# Shaping a nanobody's interface with an excisionase

The target is an excisionase from Streptomycetaceae: MPKKPTQHEYLTLNEVLAETRISRSAFYRMRAKGLAPELVPLPSGHLRCTRAALDAWWAARGTTAA

The starting nanobody, numbered sequentially along its chain: EVQLQASGGGLVQAGGSLRLSCAASGSVPSWLLVAWYRQSPGKERELVAKSQGGKLYYADSVKGRFTISNDAAKNTVDLQMNSLKPEDTAVYYCNAPVLVRAGGLLEFLEVWGQGTQVTVSS

Co-folded model of the target and the binder:
Amino acid sequence: MPKKPTQHEYLTLNEVLAETRISRSAFYRMRAKGLAPELVPLPSGHLRCTRAALDAWWAARGTTAA
Amino acid sequence: EVQLQASGGGLVQAGGSLRLSCAASGSVPSWLLVAWYRQSPGKERELVAKSQGGKLYYADSVKGRFTISNDAAKNTVDLQMNSLKPEDTAVYYCNAPVLVRAGGLLEFLEVWGQGTQVTVSS
Repeated sequence: MPKKPTQHEYLTLNEVLAETRISRSAFYRMRAKGLAPELVPLPSGHLRCTRAALDAWWAARGTTAA
Repeated sequence: EVQLQASGGGLVQAGGSLRLSCAASGSVPSWLLVAWYRQSPGKERELVAKSQGGKLYYADSVKGRFTISNDAAKNTVDLQMNSLKPEDTAVYYCNAPVLVRAGGLLEFLEVWGQGTQVTVSS
């Protein structure tokens, strides 16, 4: 599988949920409170998450995050 | 079962200092959002200090005297209270959201800790 550049990799919401194992409903509740990884809209309106945003989200979870 | 526990309260003279700690048991809390509240008898609970995504908020009544910090060694979020005044007398609570495993997925919950009494004598 070819390696994608990490800073330009975009993940779908389904990919974010699969990696974090957070339920869809929990993710939306977290997003409403500004606690979820940052999502950006495509021109189509579909939401995406960069690899960098997801990595930053993991880093910000403190000393006890996995 | 998930619990947050605030500790470190006590009786101090005006001008004194106390350090409160918020610790979790039974799960891994998300320290991305931690809030400290206090409540005096007969008054509504008020937000004293909040840390969200690296942004800090302090109520005007405590600004410059209270500081939120992480203690990585104890895995706590602390509230350092300096130059205490009698009007700071209250039960102090911490609040943080947590992720808990349910059915193979993580679910988002908001939990309150037990309070710790701070009493500042004049």

All structures and binding changes here come from a computer model's assessment of each variant, not from measurement.

## The CDR3 loop

The binder's E110 rests against the target's K33 and forms a salt bridge with it. In the computational model, does E to H at position 110 tighten or loosen the complex?

It loosens the complex, and the model finds no reliable placement for the variant. Histidine is mostly neutral, so losing the attraction to lysine is one possible cause.

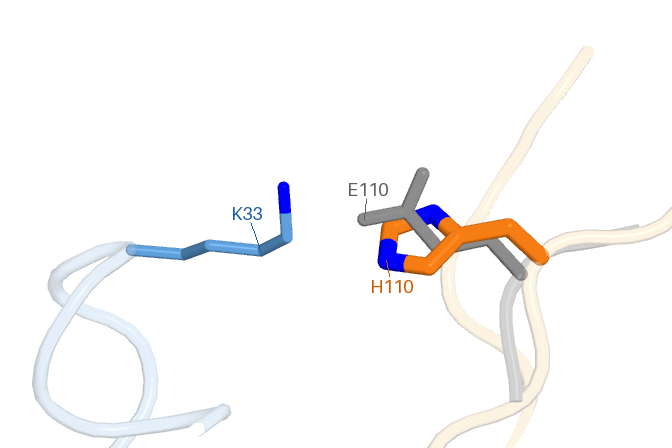
E to H at position 110 near target K33, overlaid on the parent's pose, with the old side chain gray, the new one orange and the target blue. Only one of the repeated predictions is pictured each time, with dashes for its possible hydrogen bonds; the text follows the consensus of the predictions, so the two can differ.

The binder's L105 lies against target R21 and S23. For predicted binding, is L to F at position 105 an upgrade or a downgrade?

A downgrade, with no dependable structure to inspect. Both side chains are hydrophobic, which suggests that the ring's size or shape is the trouble.

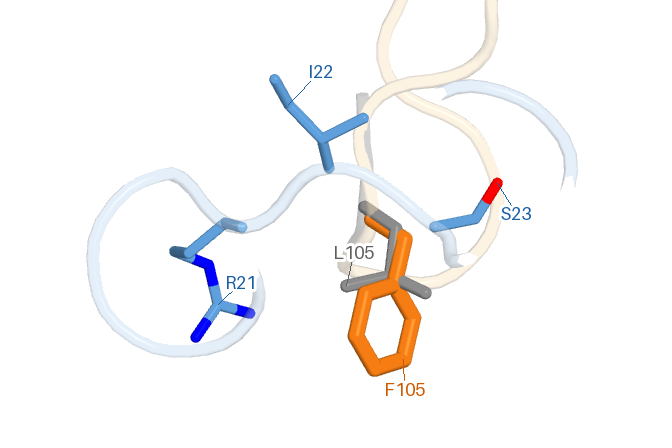
L to F at position 105, beside target R21, I22 and S23.

Next door, L106 touches target R21 and I22, and its backbone hydrogen-bonds to the target's backbone at R21 and S23. Would you expect L to F at position 106 to loosen the binder's hold?

No, the predicted hold is about the same, and the parent sequence stays. The new contacts are uncertain, but a position that works through its backbone may care less about its side chain.

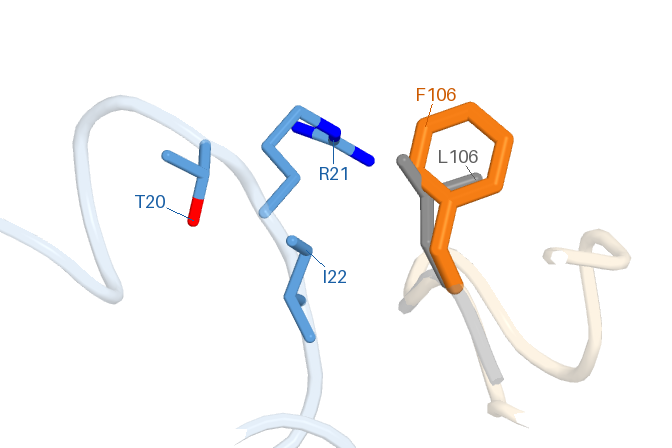
L to F at position 106, beside target T20, R21 and I22.

The binder's L99 sits against target M30. Would the model have the nanobody bind better or worse after L to I at position 99?

Worse, apparently, and its placement is uncertain. Isoleucine matches leucine in size but branches closer to the backbone, so this site may be sensitive to shape.

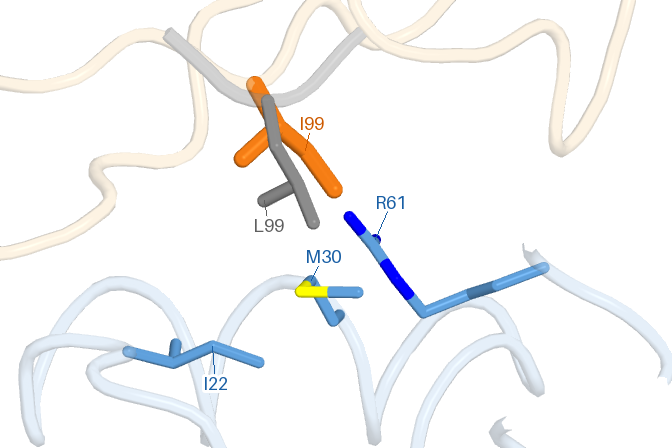
L to I at position 99, among target I22, M30 and R61.

While L99 meets target M30, the binder's E107 makes a hydrogen bond to target S23 and a salt bridge to R29. Do L to G at position 99 and E to V at position 107 together tighten or loosen the modelled complex?

They loosen it, leaving no trustworthy pose. Glycine has no side chain to pack, and valine cannot replace glutamate's polar bonds. Either loss, or both, could be responsible.

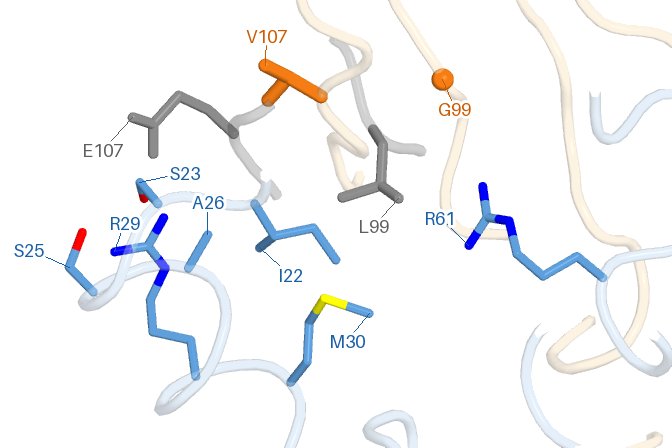
L to G at position 99 and E to V at position 107, overlaid on the parent's pose near target S23, R29 and M30.

The ring of binder F108 touches target A26, R29, M30, K33 and L35, while its backbone hydrogen-bonds to R29. Is F to Q at position 108 a predicted upgrade or downgrade?

A downgrade. The model cannot place this variant with confidence, but a polar amide is plausibly a poor cover for a patch made largely of nonpolar atoms.

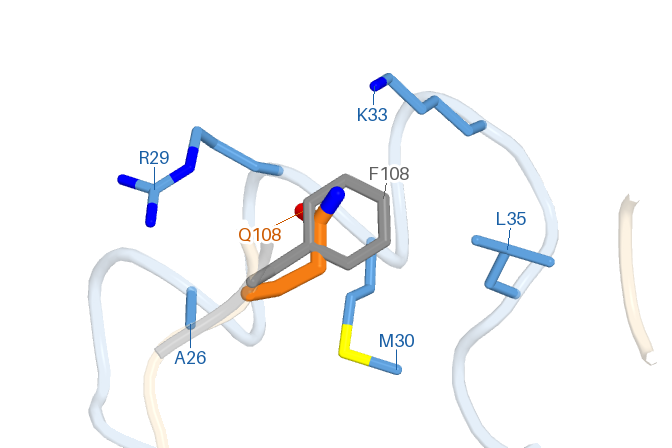
F to Q at position 108, facing target A26, R29, M30, K33 and L35.

## CDR1 alongside CDR3

The binder's L33 leans on target L35. Would you expect L to F at position 33 to loosen the hold?

Yes, the predicted hold loosens, and no clear pose emerges. A contact between two leucines may leave too little room for a rigid ring.

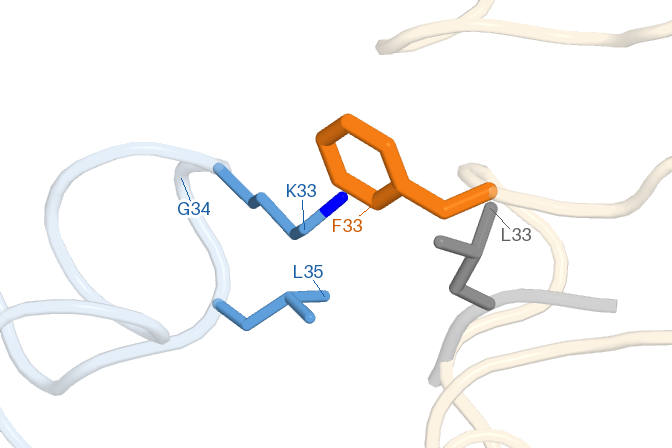
L to F at position 33, beside target K33, G34 and L35.

The binder's V28 makes no lasting contact with the target. Would predicted binding be better or worse after V to N at position 28?

Worse, so the starting design is still the parent sequence. With no contact to lose and no reliable new structure, the result goes unexplained.

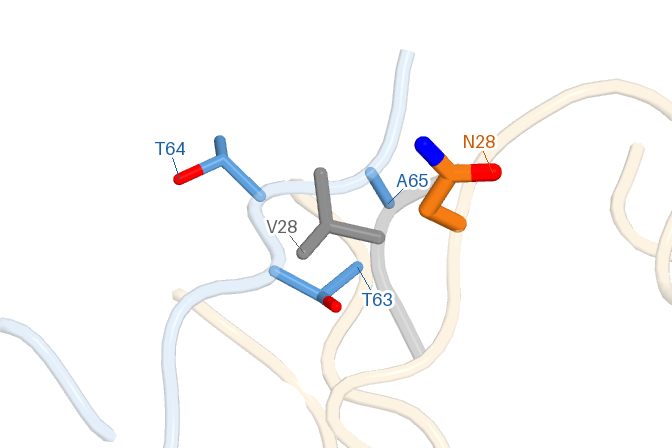
V to N at position 28, shown with target T63, T64 and A65.

Now take V to K at position 28 together with F to L at position 108. The valine has no steady partner, while the phenylalanine covers target A26, R29, M30, K33 and L35. Does the pair tighten or loosen the computed complex?

It tightens the complex greatly, and this variant becomes the parent sequence. L108 keeps the packing against target A26, R29 and M30 and the backbone bond to R29, but no longer reaches K33 or L35. The binder's K28 finds no steady partner either. These contacts do not explain the gain, and neither change can take the credit alone.

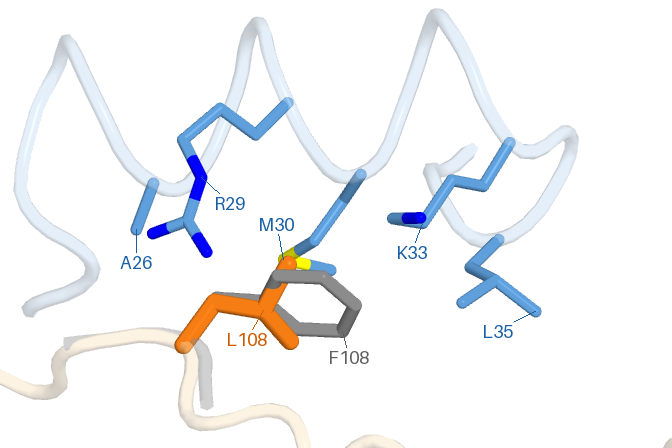
F to L at position 108, facing target A26, R29, M30, K33 and L35.

In this parent sequence, S30 hydrogen-bonds to target R61. For modelled binding, is S to P at position 30 an upgrade or a downgrade?

Neither; it is a sideways move, and serine stays. Proline makes no consistent contact with the target, which suggests that the hydrogen bond is worth little.

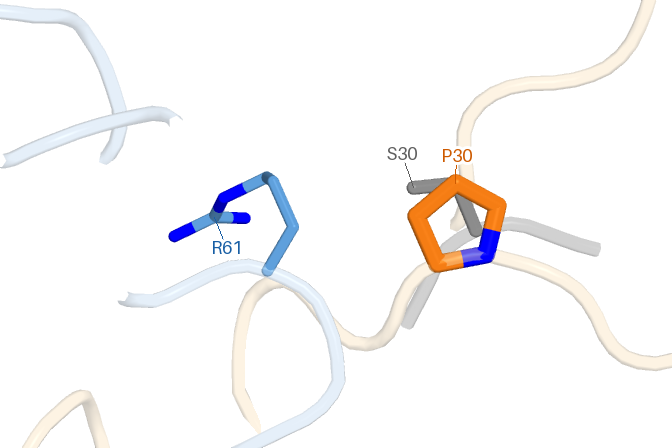
S to P at position 30, near target R61.

The binder's P97 rests on target L35. Would you expect P to Y at position 97 to loosen the hold?

No, the predicted hold tightens, and the change joins the parent sequence. Y97 lies against both K33 and L35 of the target, while the salt bridge from binder E110 to K33 disappears. The gain might come from the wider packing or from lifting proline's restraint on the backbone. Either way, that salt bridge seems dispensable here.

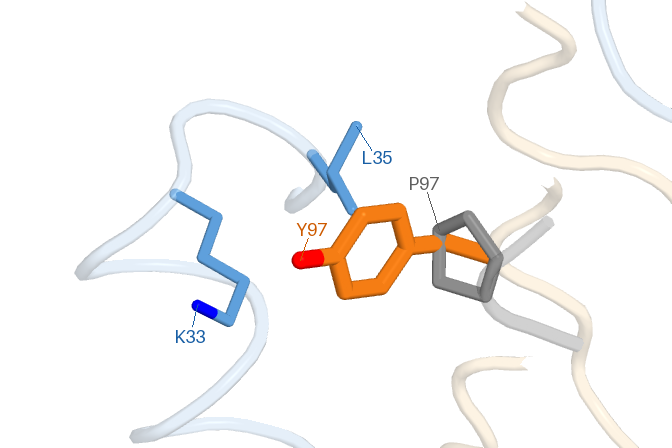
P to Y at position 97, beside target K33 and L35.

## CDR2 alongside CDR1

The binder's S30 still bonds to target R61, and its S51 just grazes target T64 and A65. In the model, do S to A at position 30 and S to G at position 51 tighten or loosen the complex?

Neither; it holds about as well, and the pair is not kept. A30 only brushes target R61, and G51 has no steady contact. Both serine hydroxyls appear expendable, though opposing effects could cancel.

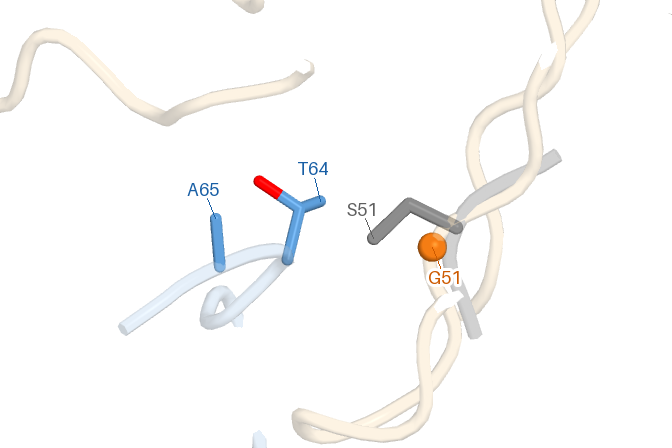
S to G at position 51, near target T64 and A65.

The binder's Q52 hydrogen-bonds to the backbone of target G34 and touches L35. Is Q to R at position 52 an upgrade or a downgrade for predicted binding?

It is a sideways move, so glutamine remains. Arginine loses the hydrogen bond but keeps the contact with target L35, which may be the more useful of the two.

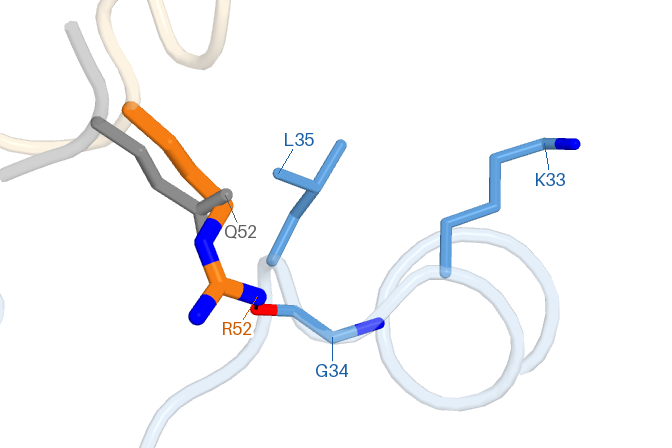
Q to R at position 52, beside target K33, G34 and L35.

The binder's G53 skims target A60 and T63. Would you expect G to A at position 53 to loosen the hold?

No, the computed hold is essentially unchanged, and glycine stays. Alanine makes only a glancing contact with target A60, so its methyl group probably buries too little surface to matter.

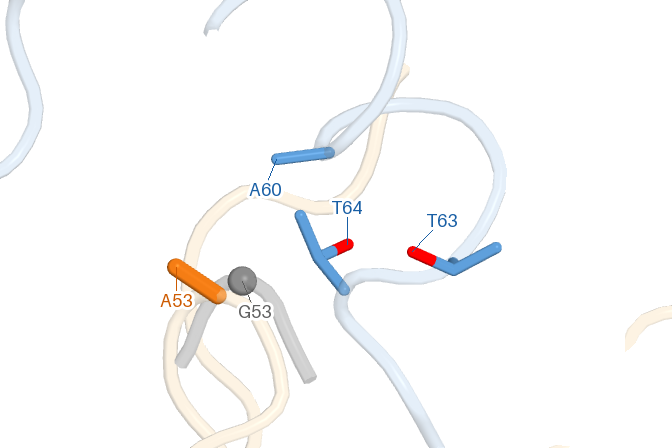
G to A at position 53, near target A60, T63 and T64.

Return to the binder's S30 and its hydrogen bond to target R61. Would the nanobody be predicted to bind better or worse after S to I at position 30?

Better, and the change is carried forward. I30 nestles against target W58 and R61, and binder L32 gains a contact with target W57. Isoleucine apparently reaches a hydrophobic surface that serine, proline and alanine do not.

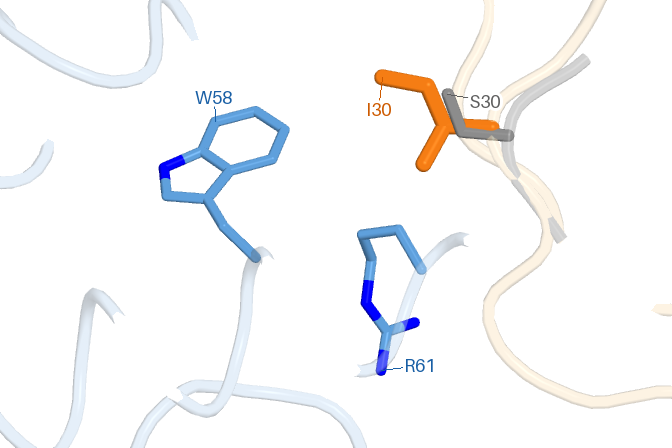
S to I at position 30, beside target W58 and R61.

## The flanks of CDR3

The binder's L108 touches target A26, R29 and M30, with a backbone bond to R29. Does L to F at position 108, restoring the original residue, tighten or loosen the modelled complex?

Neither, so leucine stays. The ring keeps those contacts and regains target K33 and L35, to no evident benefit. This hints that binder K28 matters in the earlier paired gain, but positions 30 and 97 have changed since, so the comparison cannot settle it.

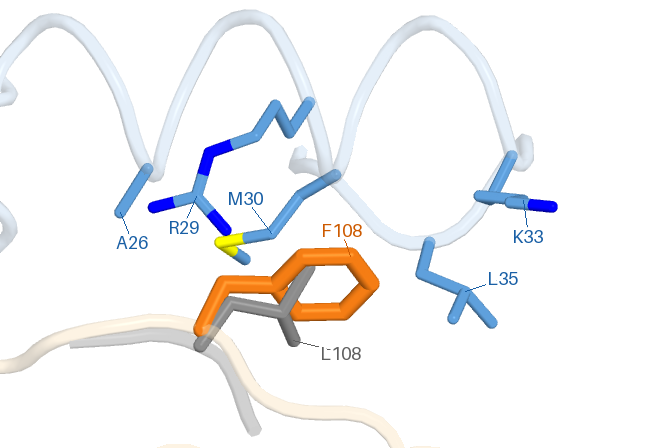
L to F at position 108, facing target A26, R29, M30, K33 and L35.

The binder's Y97 lies across target K33 and L35. For predicted binding, is Y to S at position 97 an upgrade or a downgrade?

Neither; the two are about level, and tyrosine is retained. Serine scarcely reaches either target residue. The earlier gain at this position may therefore owe more to removing proline than to adding a ring.

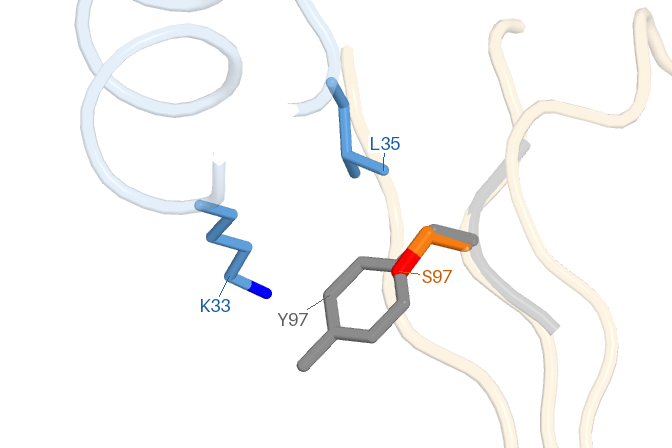
Y to S at position 97, beside target K33 and L35.

With Y97 on target K33 and L35, the binder's L99 now sits among target I22, M30 and W57. Would you expect Y to T at position 97 with L to Q at position 99 to loosen the hold?

Yes, the predicted hold loosens sharply, and the model offers no credible pose. Since position 97 tolerates serine, suspicion falls on placing polar glutamine in a hydrophobic cluster, although neither change is tested alone.

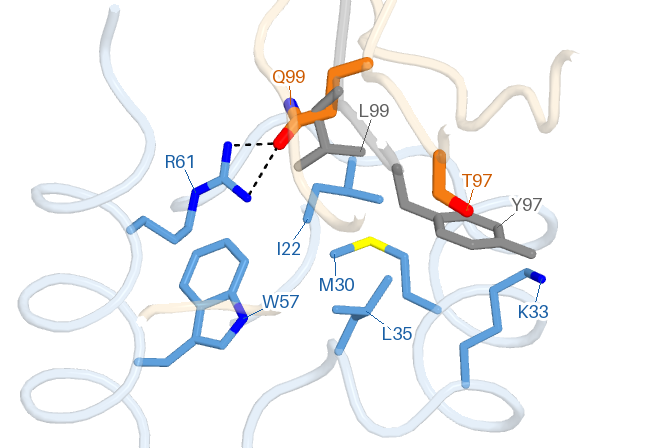
Y to T at position 97 and L to Q at position 99, with target I22, M30, K33, L35 and W57.

## The whole interface

The best design carries V to K at position 28, S to I at position 30, P to Y at position 97 and F to L at position 108. It is predicted to bind far better than the start, and its interface is modelled with confidence.

Its sequence: EVQLQASGGGLVQAGGSLRLSCAASGSKPIWLLVAWYRQSPGKERELVAKSQGGKLYYADSVKGRFTISNDAAKNTVDLQMNSLKPEDTAVYYCNAYVLVRAGGLLELLEVWGQGTQVTVSS

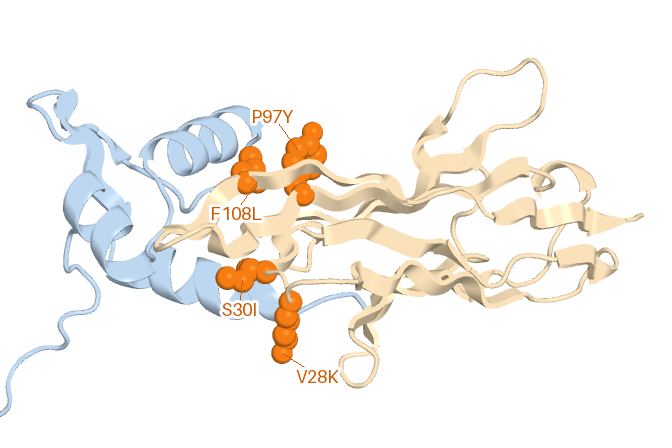
The final complex, with the target pale blue, the binder pale orange and the side chains that differ from the start as orange spheres.

So what does this target want? The predictions favor well-fitted aliphatic side chains on its hydrophobic surfaces: leucine at binder position 99 against target I22, M30 and W57, isoleucine at 30 against target W58 and R61, and leucines at 32 and 33 around target L35. Position 108 accepts leucine or phenylalanine, and position 97 does about as well with serine as with tyrosine. Lysine at 28 is worth keeping, though its role is unexplained.

Along the target's R21 to S23 loop, the modelled binder relies on backbone hydrogen bonds from position 106, flanked by L105's packing and E107's hydrogen bond. The CDR2 changes tried make little difference.

The predictions argue against phenylalanine at binder positions 33 and 105, proline at 97, glutamine at 108 and, at least in the starting design, asparagine at 28 and histidine at 110. They also favor leaving L99 alone, since every variant that replaces it fares worse.